Interviewer: The target is RPB7, a subunit of RNA polymerase II: MFYHISLEHEILLHPRYFGPMLSDTVRQMLFTEVEGTCTGKYGFVIAVTTIDDIGSGMVQPGRGFVLYPIKYKAIVFRPFKGEVLDAIVSQVNKIGLFCEIGPMQCFISRHVSRATGLGSRLFFLVF

The starting design is an 87-residue minibinder: GREEFREFMREEFEEMLEEARREGVSPKELEEARRVFERALRQAMELLAKAEFGSPEEERRTMQKLGAYILALAGGAPGFPFSAFFN

Predicted complex (target, then binder):
């Protein structure tokens, strides 16, 4: 079901983003790169809750990109304790349609017609 | 906070059920969706209560994403508890 776990990810930063806003840039890249991804071991990463450590940057050969190792915590969804099923469920019902996220097929059920103008508003909650 | 999230989620779910009812989803399927929703929301509230967030913004983002996922699970509950949608 839902779990709060510690994870690691590497961010490759383009030289144009060096400067006083570097930590904000790395933070946003982390969210974009890890949220919504799925692994068989940890399941589906729903949301990053905190960044525990931004490691020392490693300058890469060539154009001066810098690799940052990031330690963070996130809430993940794993379909069932002790069991990971890579199932594609392709079913269209009259109240929704489907899309694929990692090894799971997702079901979109309300406000699909309202999403045409916004694209990413499928079940997007406003708080 | 968390209590506002709980109330918002219940309101959104009830709207989802009403739309599903109007679209002809059976009462059995609607009841199953409710069971999935309540279980998922309960676990999410427990997890949010224990989580430490880097900022209030990260807490809001987490609740938004988790909420969308809970509604996705409930909307797909009939016959496939492993189905979810998220974007």
């Amino acid at each position: 079901m839902f779990y709060h776990i510690s994870l690691e990810h590497e961010i490759l930063l383009h030289p144009r983003y060096f400067g006083p806003m570097l930590s904000d840039t790395v933070r946003q890249m982390l969210f974009t790169e890890v949220e919504g991804t799925c692994t068989g071991k940890y399941g589906f990463v729903i949301a990053v809750t905190t960044i525990d450590d931004i490691g020392s940057g490693m300058v890469q050969p060539g154009r001066g990109f810098v690799l940052y190792p990031i330690k963070y915590k996130a809430i993940v969804f794993r379909p069932f304790k002790g069991e990971v099923l890579d199932a594609i469920v392709s079913q269209v019902n009259k109240i929704g349609l489907f899309c694929e996220i990692g090894p799971m097929q997702c079901f979109i059920s309300r406000h699909v017609s309202r999403a045409t103008g916004l694209g990413s508003r499928l079940f997007f909650l406003v708080f | 906070g968390r209590e506002e999230f709980r109330e918002f989620m219940r309101e959104e779910f009830e709207e989802m059920l009403e739309e599903a009812r109007r679209e002809g989803v059976s009462p059995k399927e609607l009841e199953e969706a409710r069971r999935v929703f309540e279980r998922a929301l309960r676990q999410a509230m427990e997890l949010l209560a224990k989580a430490e967030f880097g900022s209030p913004e990260e807490e809001r983002r987490t609740m938004q994403k988790l909420g969308a996922y809970i509604l996705a699970l409930a909307g797909g509950a009939p016959g496939f508890p492993f189905s979810a949608f998220f974007n």

How does it sit?

Designer: All structures and outcomes here are computed, not measured. The binder's second helix lies along target Met1, Phe2 and Tyr3. Its third covers a hydrophobic patch including target Phe2, Ile46, Ile75 and Phe77, and forms salt bridges with target Arg27 and Glu35. The connecting loop meets target Thr49.

Interviewer: What does K65E do?

Designer: Binder Lys65 pairs with target Glu35 and rests against Ile46 and Ala47. The replacement is predicted to impair binding. No reliable pose emerges, probably because an attraction to Glu35 becomes a repulsion.

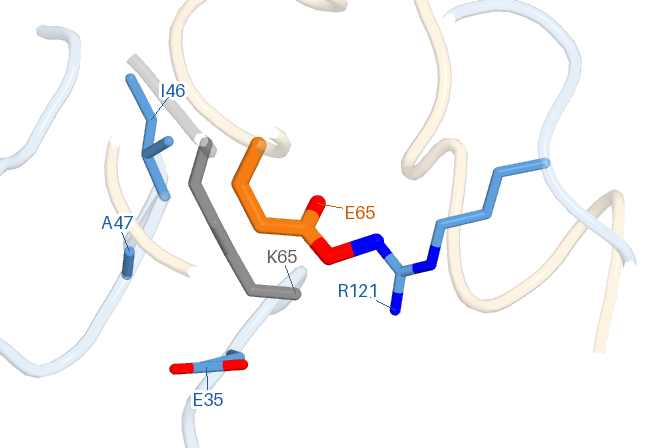
K65E is shown with the old side chain gray, the new one orange, and target Glu35, Ile46, Ala47 and Arg121 blue. The close-ups each come from a single predicted structure, whose polar contacts are dashed; only those that persist from model to model count as bonds in the text.

Interviewer: And V25S with I70E?

Designer: Binder Val25, in a loop, has no lasting contact, while Ile70 in the third helix touches target Phe2. The modelled interaction gets much weaker, and the mutant's placement is uncertain. Burying a charge against an aromatic ring is the likely cost, though neither replacement is tested alone.

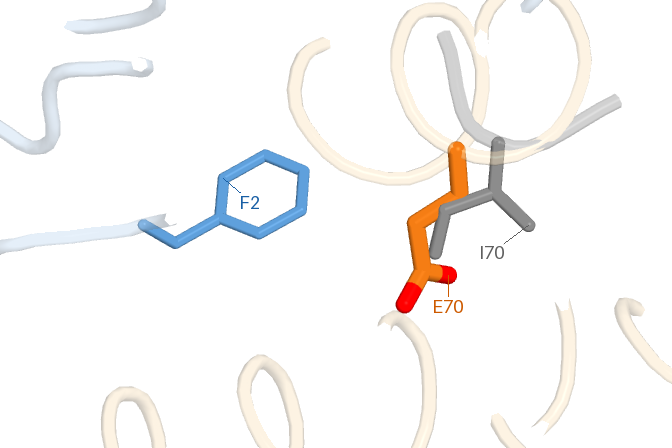
I70E is shown beside target Phe2.

Interviewer: What about L66Q?

Designer: Binder Leu66 lies against target Phe2 and Ile75. Glutamine is predicted to impair binding severely. The mutant finds no convincing pose, suggesting that this greasy patch cannot satisfy a polar amide.

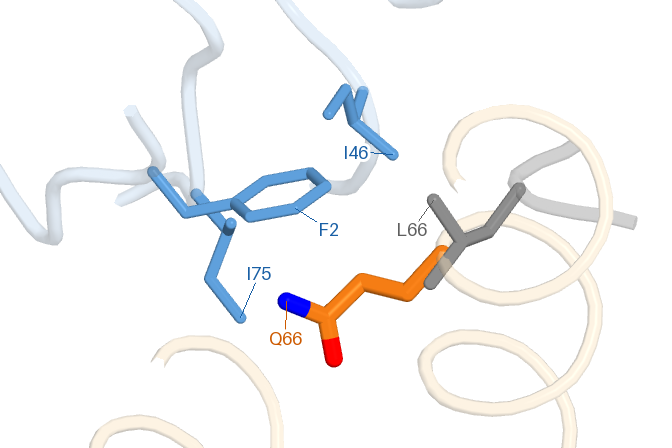
L66Q is shown with target Phe2, Ile46 and Ile75.

Interviewer: How do E29L and E58D fare?

Designer: Binder Glu29 has no steady partner, while Glu58 pairs with target Arg27 and touches Phe31. The modelled interaction gets stronger, making this the best design so far. The binder shifts, Asp58 keeps the salt bridge but leaves Phe31, and Leu29 stays off the target. The shorter acid may fit better, but either replacement could be responsible. Both carry forward.

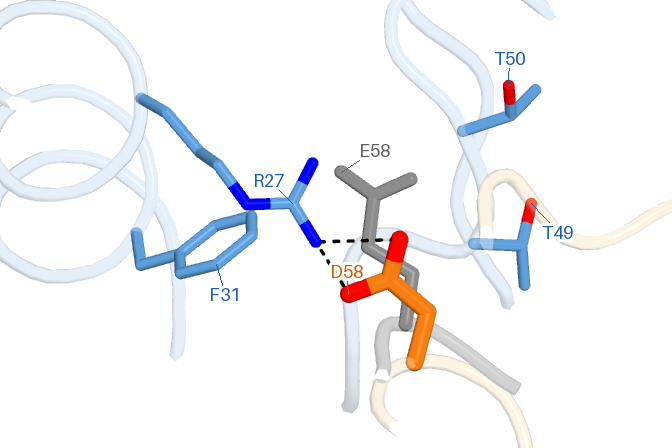
E58D is shown with target Arg27, Phe31, Thr49 and Thr50.

Interviewer: What happens with L47E, S55P and F86Q?

Designer: Binder Leu47 now contacts target Phe2, Tyr3 and His4, Ser55 grazes target Arg27, and Phe86 meets target Pro103. Predicted binding is about level with the best design so far, so none is kept. Glu47 retains Phe2 and Tyr3 and hydrogen-bonds to the His4 backbone, while Pro55 and Gln86 lose contact. New packing nearby may offset the losses.

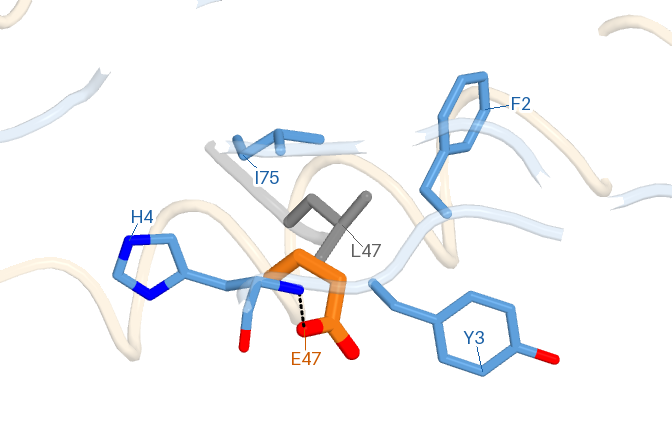
L47E is shown with target Phe2, Tyr3, His4 and Ile75.

Interviewer: And A44R with F53A?

Designer: Binder Ala44 brushes target Phe2, and Phe53 in the loop leans on target Thr49. Together the replacements are predicted to impair binding greatly, leaving no dependable pose. Arginine may crowd Phe2 and alanine may remove loop packing, but their shares cannot be separated.

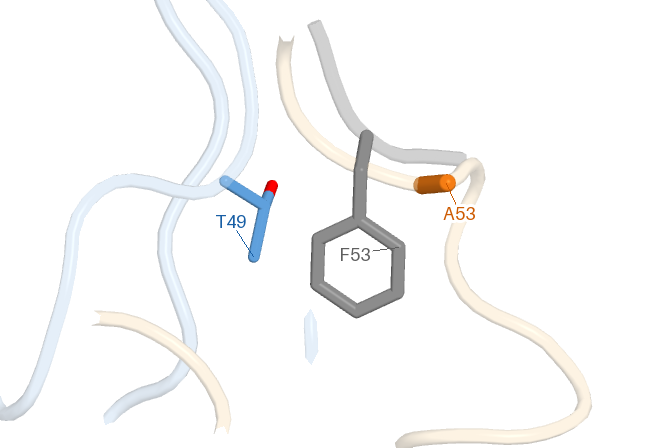
F53A, laid onto the earlier design's pose, is shown with target Thr49.

Interviewer: What does K65T do?

Designer: Binder Lys65 still pairs with target Glu35 and touches Ala47. With threonine, the modelled interaction gets weaker. The binder moves, and Thr65 meets only target Ile46. Like glutamate, it offers Glu35 no positive charge, which plausibly explains both results.

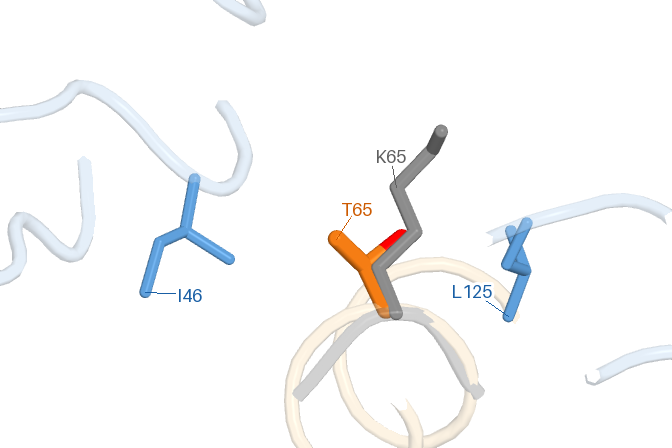
K65T is shown near target Ile46 and Leu125, with the old binder laid onto the new pose.

Interviewer: And L47K?

Designer: Binder Leu47 spans target Phe2, Tyr3 and His4. Predicted binding is essentially unchanged, so leucine stays. In a shifted pose Lys47 keeps only Phe2, while binder Ala44 gains packing on target Phe2 and Leu66 on target Ile46. This site seems exposed enough to accept either charge.

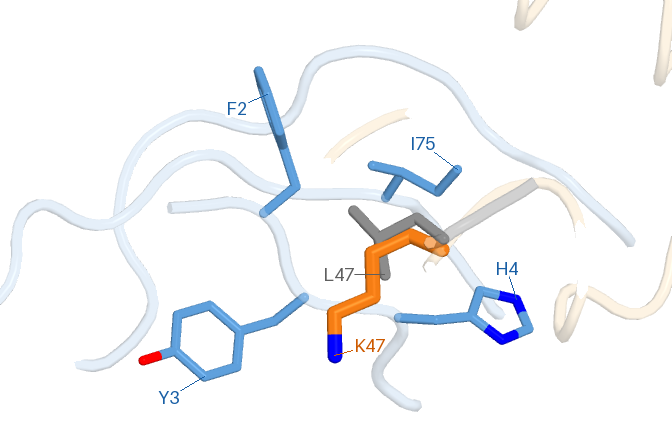
L47K is shown with target Phe2, Tyr3, His4 and Ile75.

Interviewer: What about R61V, L73I and F82K?

Designer: Binder Arg61 pairs with target Glu35 and lies against Phe31, Leu73 touches target Phe77, and Phe82 skims target Gly102. The modelled interaction gets weaker, with no trustworthy pose. Losing arginine's salt bridge is a reasonable suspect, though all three replacements could contribute.

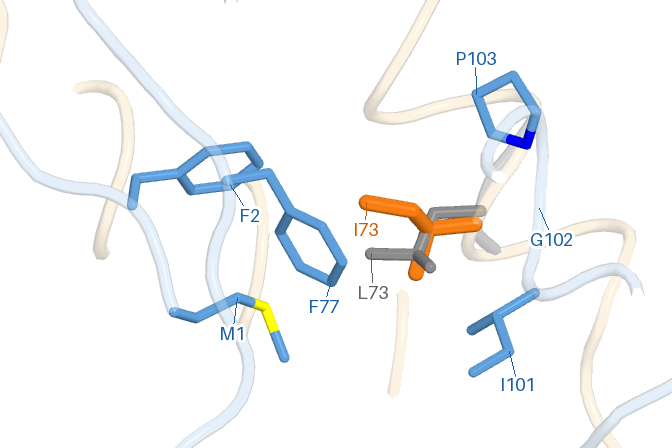
L73I, laid onto the earlier design's pose, is shown with target residues including Phe2, Phe77 and Pro103.

Interviewer: How about E52P, S55G and F82W?

Designer: These binder loop residues make only glancing contacts: Glu52 with target His4, Thr49 and Thr50, Ser55 with Arg27, and Phe82 with Gly102. The modelled interaction holds about steady, and the mutant is set aside. Pro52 settles against target His4 and Lys73, Gly55 loses contact, and Trp82 grazes target Arg121. These peripheral contacts may count for little, or cancel out.

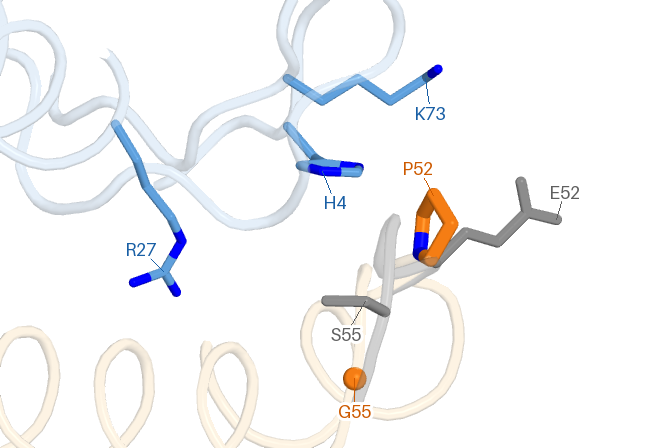
E52P and S55G are shown with target His4, Arg27 and Lys73.

Interviewer: What comes of A72Q?

Designer: Binder Ala72, in the third helix, just reaches target Gly102 and Pro103. Glutamine is predicted to improve binding and joins the best design so far. The pose shifts, Gln72 only brushes Pro103, and binder Leu73 leaves target Phe77. These contacts do not explain the gain.

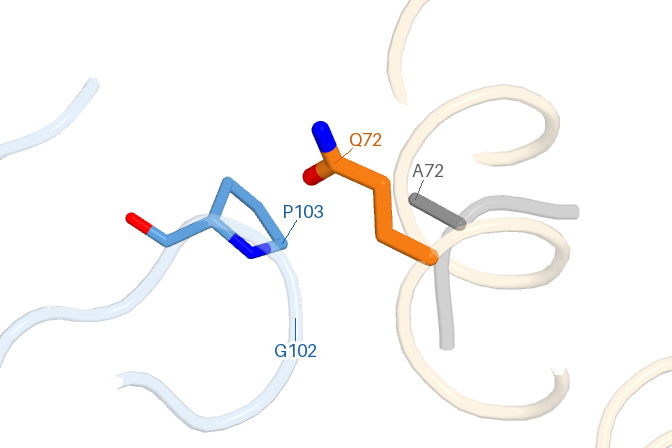
A72Q is shown with target Gly102 and Pro103.

Interviewer: And Y69F?

Designer: Binder Tyr69 sits among target Phe2, Phe44, Ile46, Phe77 and Pro103, hydrogen-bonding to the Ile101 backbone. The modelled interaction gets stronger, so phenylalanine is kept. The ring retains its packing without that bond, and as the binder resettles, Leu73 regains target Phe77. In so hydrophobic a pocket, stripping water from the hydroxyl may cost more than its hydrogen bond repays.

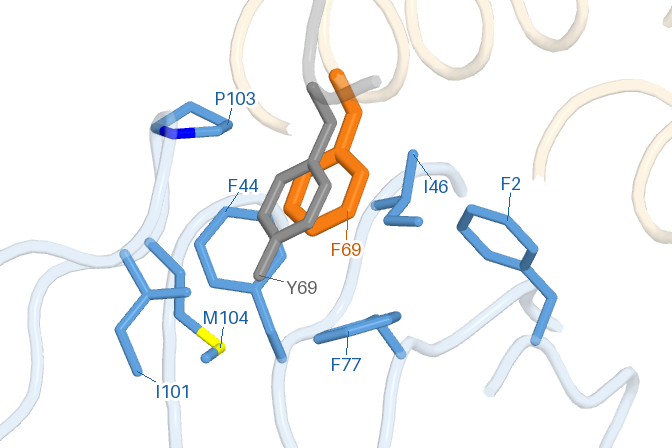
Y69F is shown with target residues including Phe2, Phe44, Ile46, Phe77 and Ile101.

Interviewer: What do E32R, V36T and L47I do?

Designer: In the binder's second helix, Glu32 and Val36 lack steady partners, while Leu47 contacts target Phe2, Tyr3, His4 and Ile75. This mutant is predicted to improve binding and becomes the best design so far. Arg32 pairs with target Asp86 and touches Phe124, Thr36 stays free, and Ile47 loses only Ile75. The shifted helix gains contacts with target Met1 and Phe2, while binder Leu73 leaves target Phe77. Offering Asp86 an opposite charge probably helps, but that replacement is not isolated.

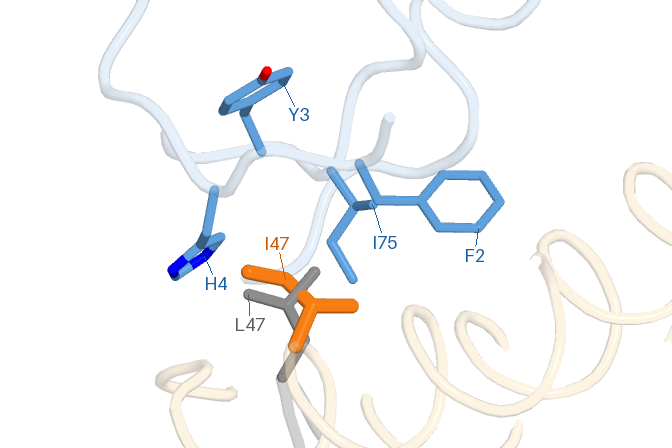
L47I is shown with target Phe2, Tyr3, His4 and Ile75.

Interviewer: What about F53P?

Designer: Binder Phe53 rests on target Thr49. Proline is predicted to impair binding. It only skims target Thr49 and Thr50, and the second helix loses its contacts with target Met1, although Leu73 recovers target Phe77. A smaller, stiffer residue may change how the loop seats the helices.

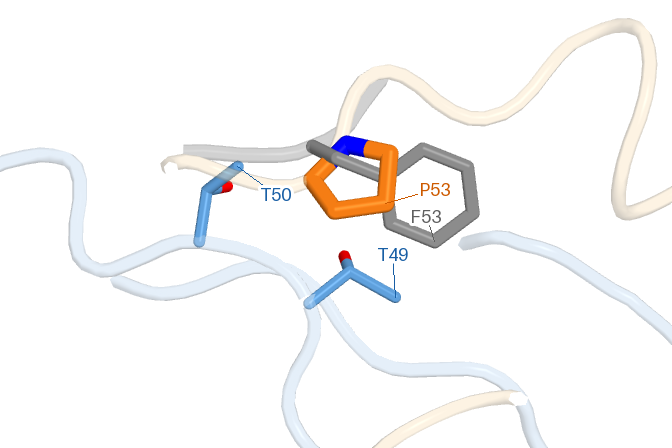
F53P is shown with target Thr49 and Thr50.

Interviewer: And A33H with T62V?

Designer: Binder Ala33 has no regular contact, and Thr62 touches target Ala47. Predicted binding stays much the same, so neither is adopted. The binder shifts, His33 hydrogen-bonds to target Asp86, and Val62 reaches target Thr49 as well as Ala47. Losses elsewhere, including binder Gly54's backbone bond to Thr49, may cancel the gains.

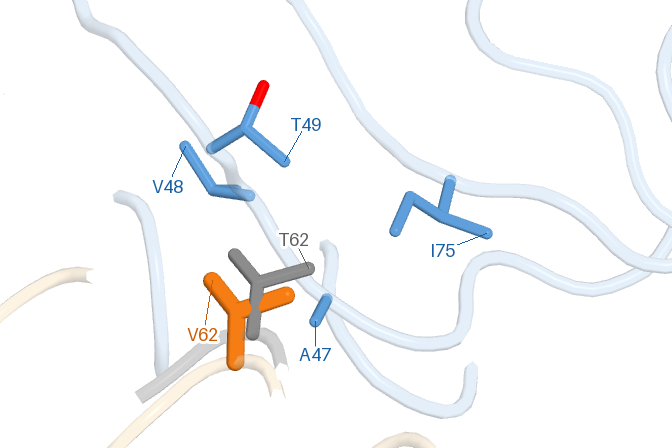
T62V is shown with target Ala47, Val48, Thr49 and Ile75.

Interviewer: How do F53L and L66H fare?

Designer: Binder Phe53 meets target Thr49, and Leu66 now lies against target Phe2 and Ile46. The modelled interaction gets far weaker. Both new residues keep those partners, and His66 adds target Ile75, but the binder moves and loses contacts elsewhere with target Phe2, Ala47 and the Thr49 backbone. As with L66Q, a buried polar group is a likely cause, though F53L may contribute.

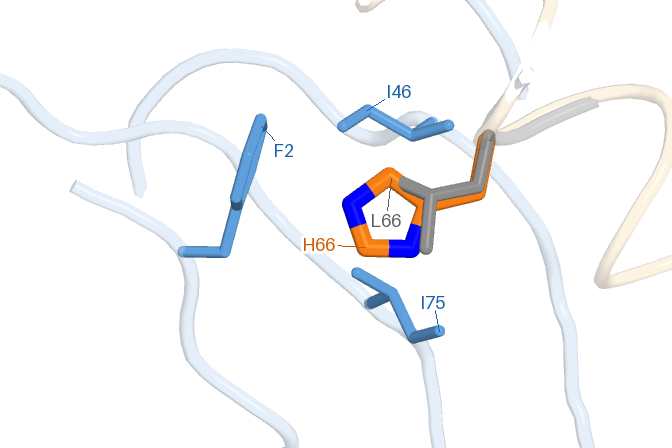
L66H is shown with target Phe2, Ile46 and Ile75.

Interviewer: What about A33H and T62V together with Q43N?

Designer: Binder Ala33 is free, Thr62 touches target Ala47, and Gln43 lies against target Met1, hydrogen-bonding to its backbone. The modelled interaction is about as strong as before, and the mutant is not kept. In a shifted pose, His33 and Val62 repeat their earlier contacts, while Asn43 touches target Phe2 and bonds to its backbone instead. Either amide seems able to find a backbone partner here.

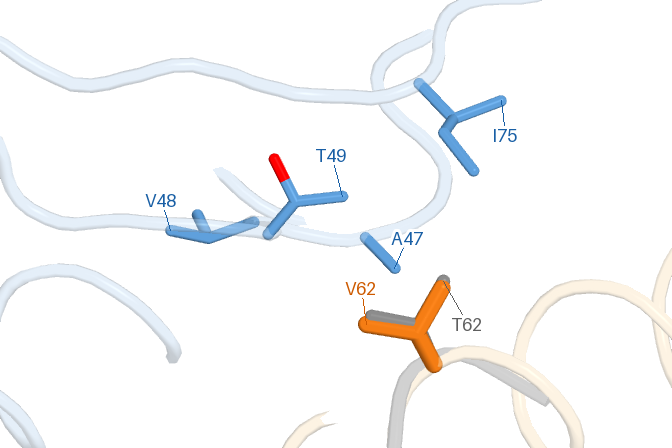
T62V is drawn beside target Ala47, Val48, Thr49 and Ile75.

Interviewer: Which design is best overall?

Designer: The one carrying E29L, E32R, V36T, L47I, E58D, Y69F and A72Q. Its modelled interaction is far stronger than the starting design's, and its interface is confidently predicted.

Its sequence is: GREEFREFMREEFEEMLEEARREGVSPKLLERARRTFERALRQAMEILAKAEFGSPEDERRTMQKLGAFILQLAGGAPGFPFSAFFN

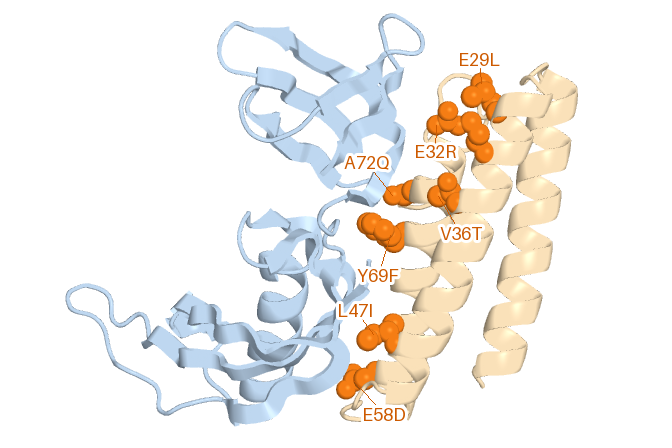
The final complex is shown with the target pale blue, the binder pale orange, and side chains that differ from the start as orange spheres.

Interviewer: What does this target want from a binder?

Designer: The predictions favor a hydrophobic centre, with binder Leu66, Phe69 and Ile70 around target Phe2, and phenylalanine over tyrosine at 69. Around it they favor complementary charges, most clearly binder Lys65 facing target Glu35. Binder Arg61, Asp58 and Arg32 pair with target Glu35, Arg27 and Asp86 respectively, though their evidence comes from combined replacements.

They also favor binder Phe53 against target Thr49 and, for unclear reasons, glutamine over alanine at 72. Binder position 43 appears to accept either amide, and 47 either hydrophobic or charged side chains.

The predictions argue against polar residues at 66, removing the positive charge at 65, and proline at 53. Less certainly, they discourage a charge at 70, a bulky residue at 44, and giving up arginine at 61.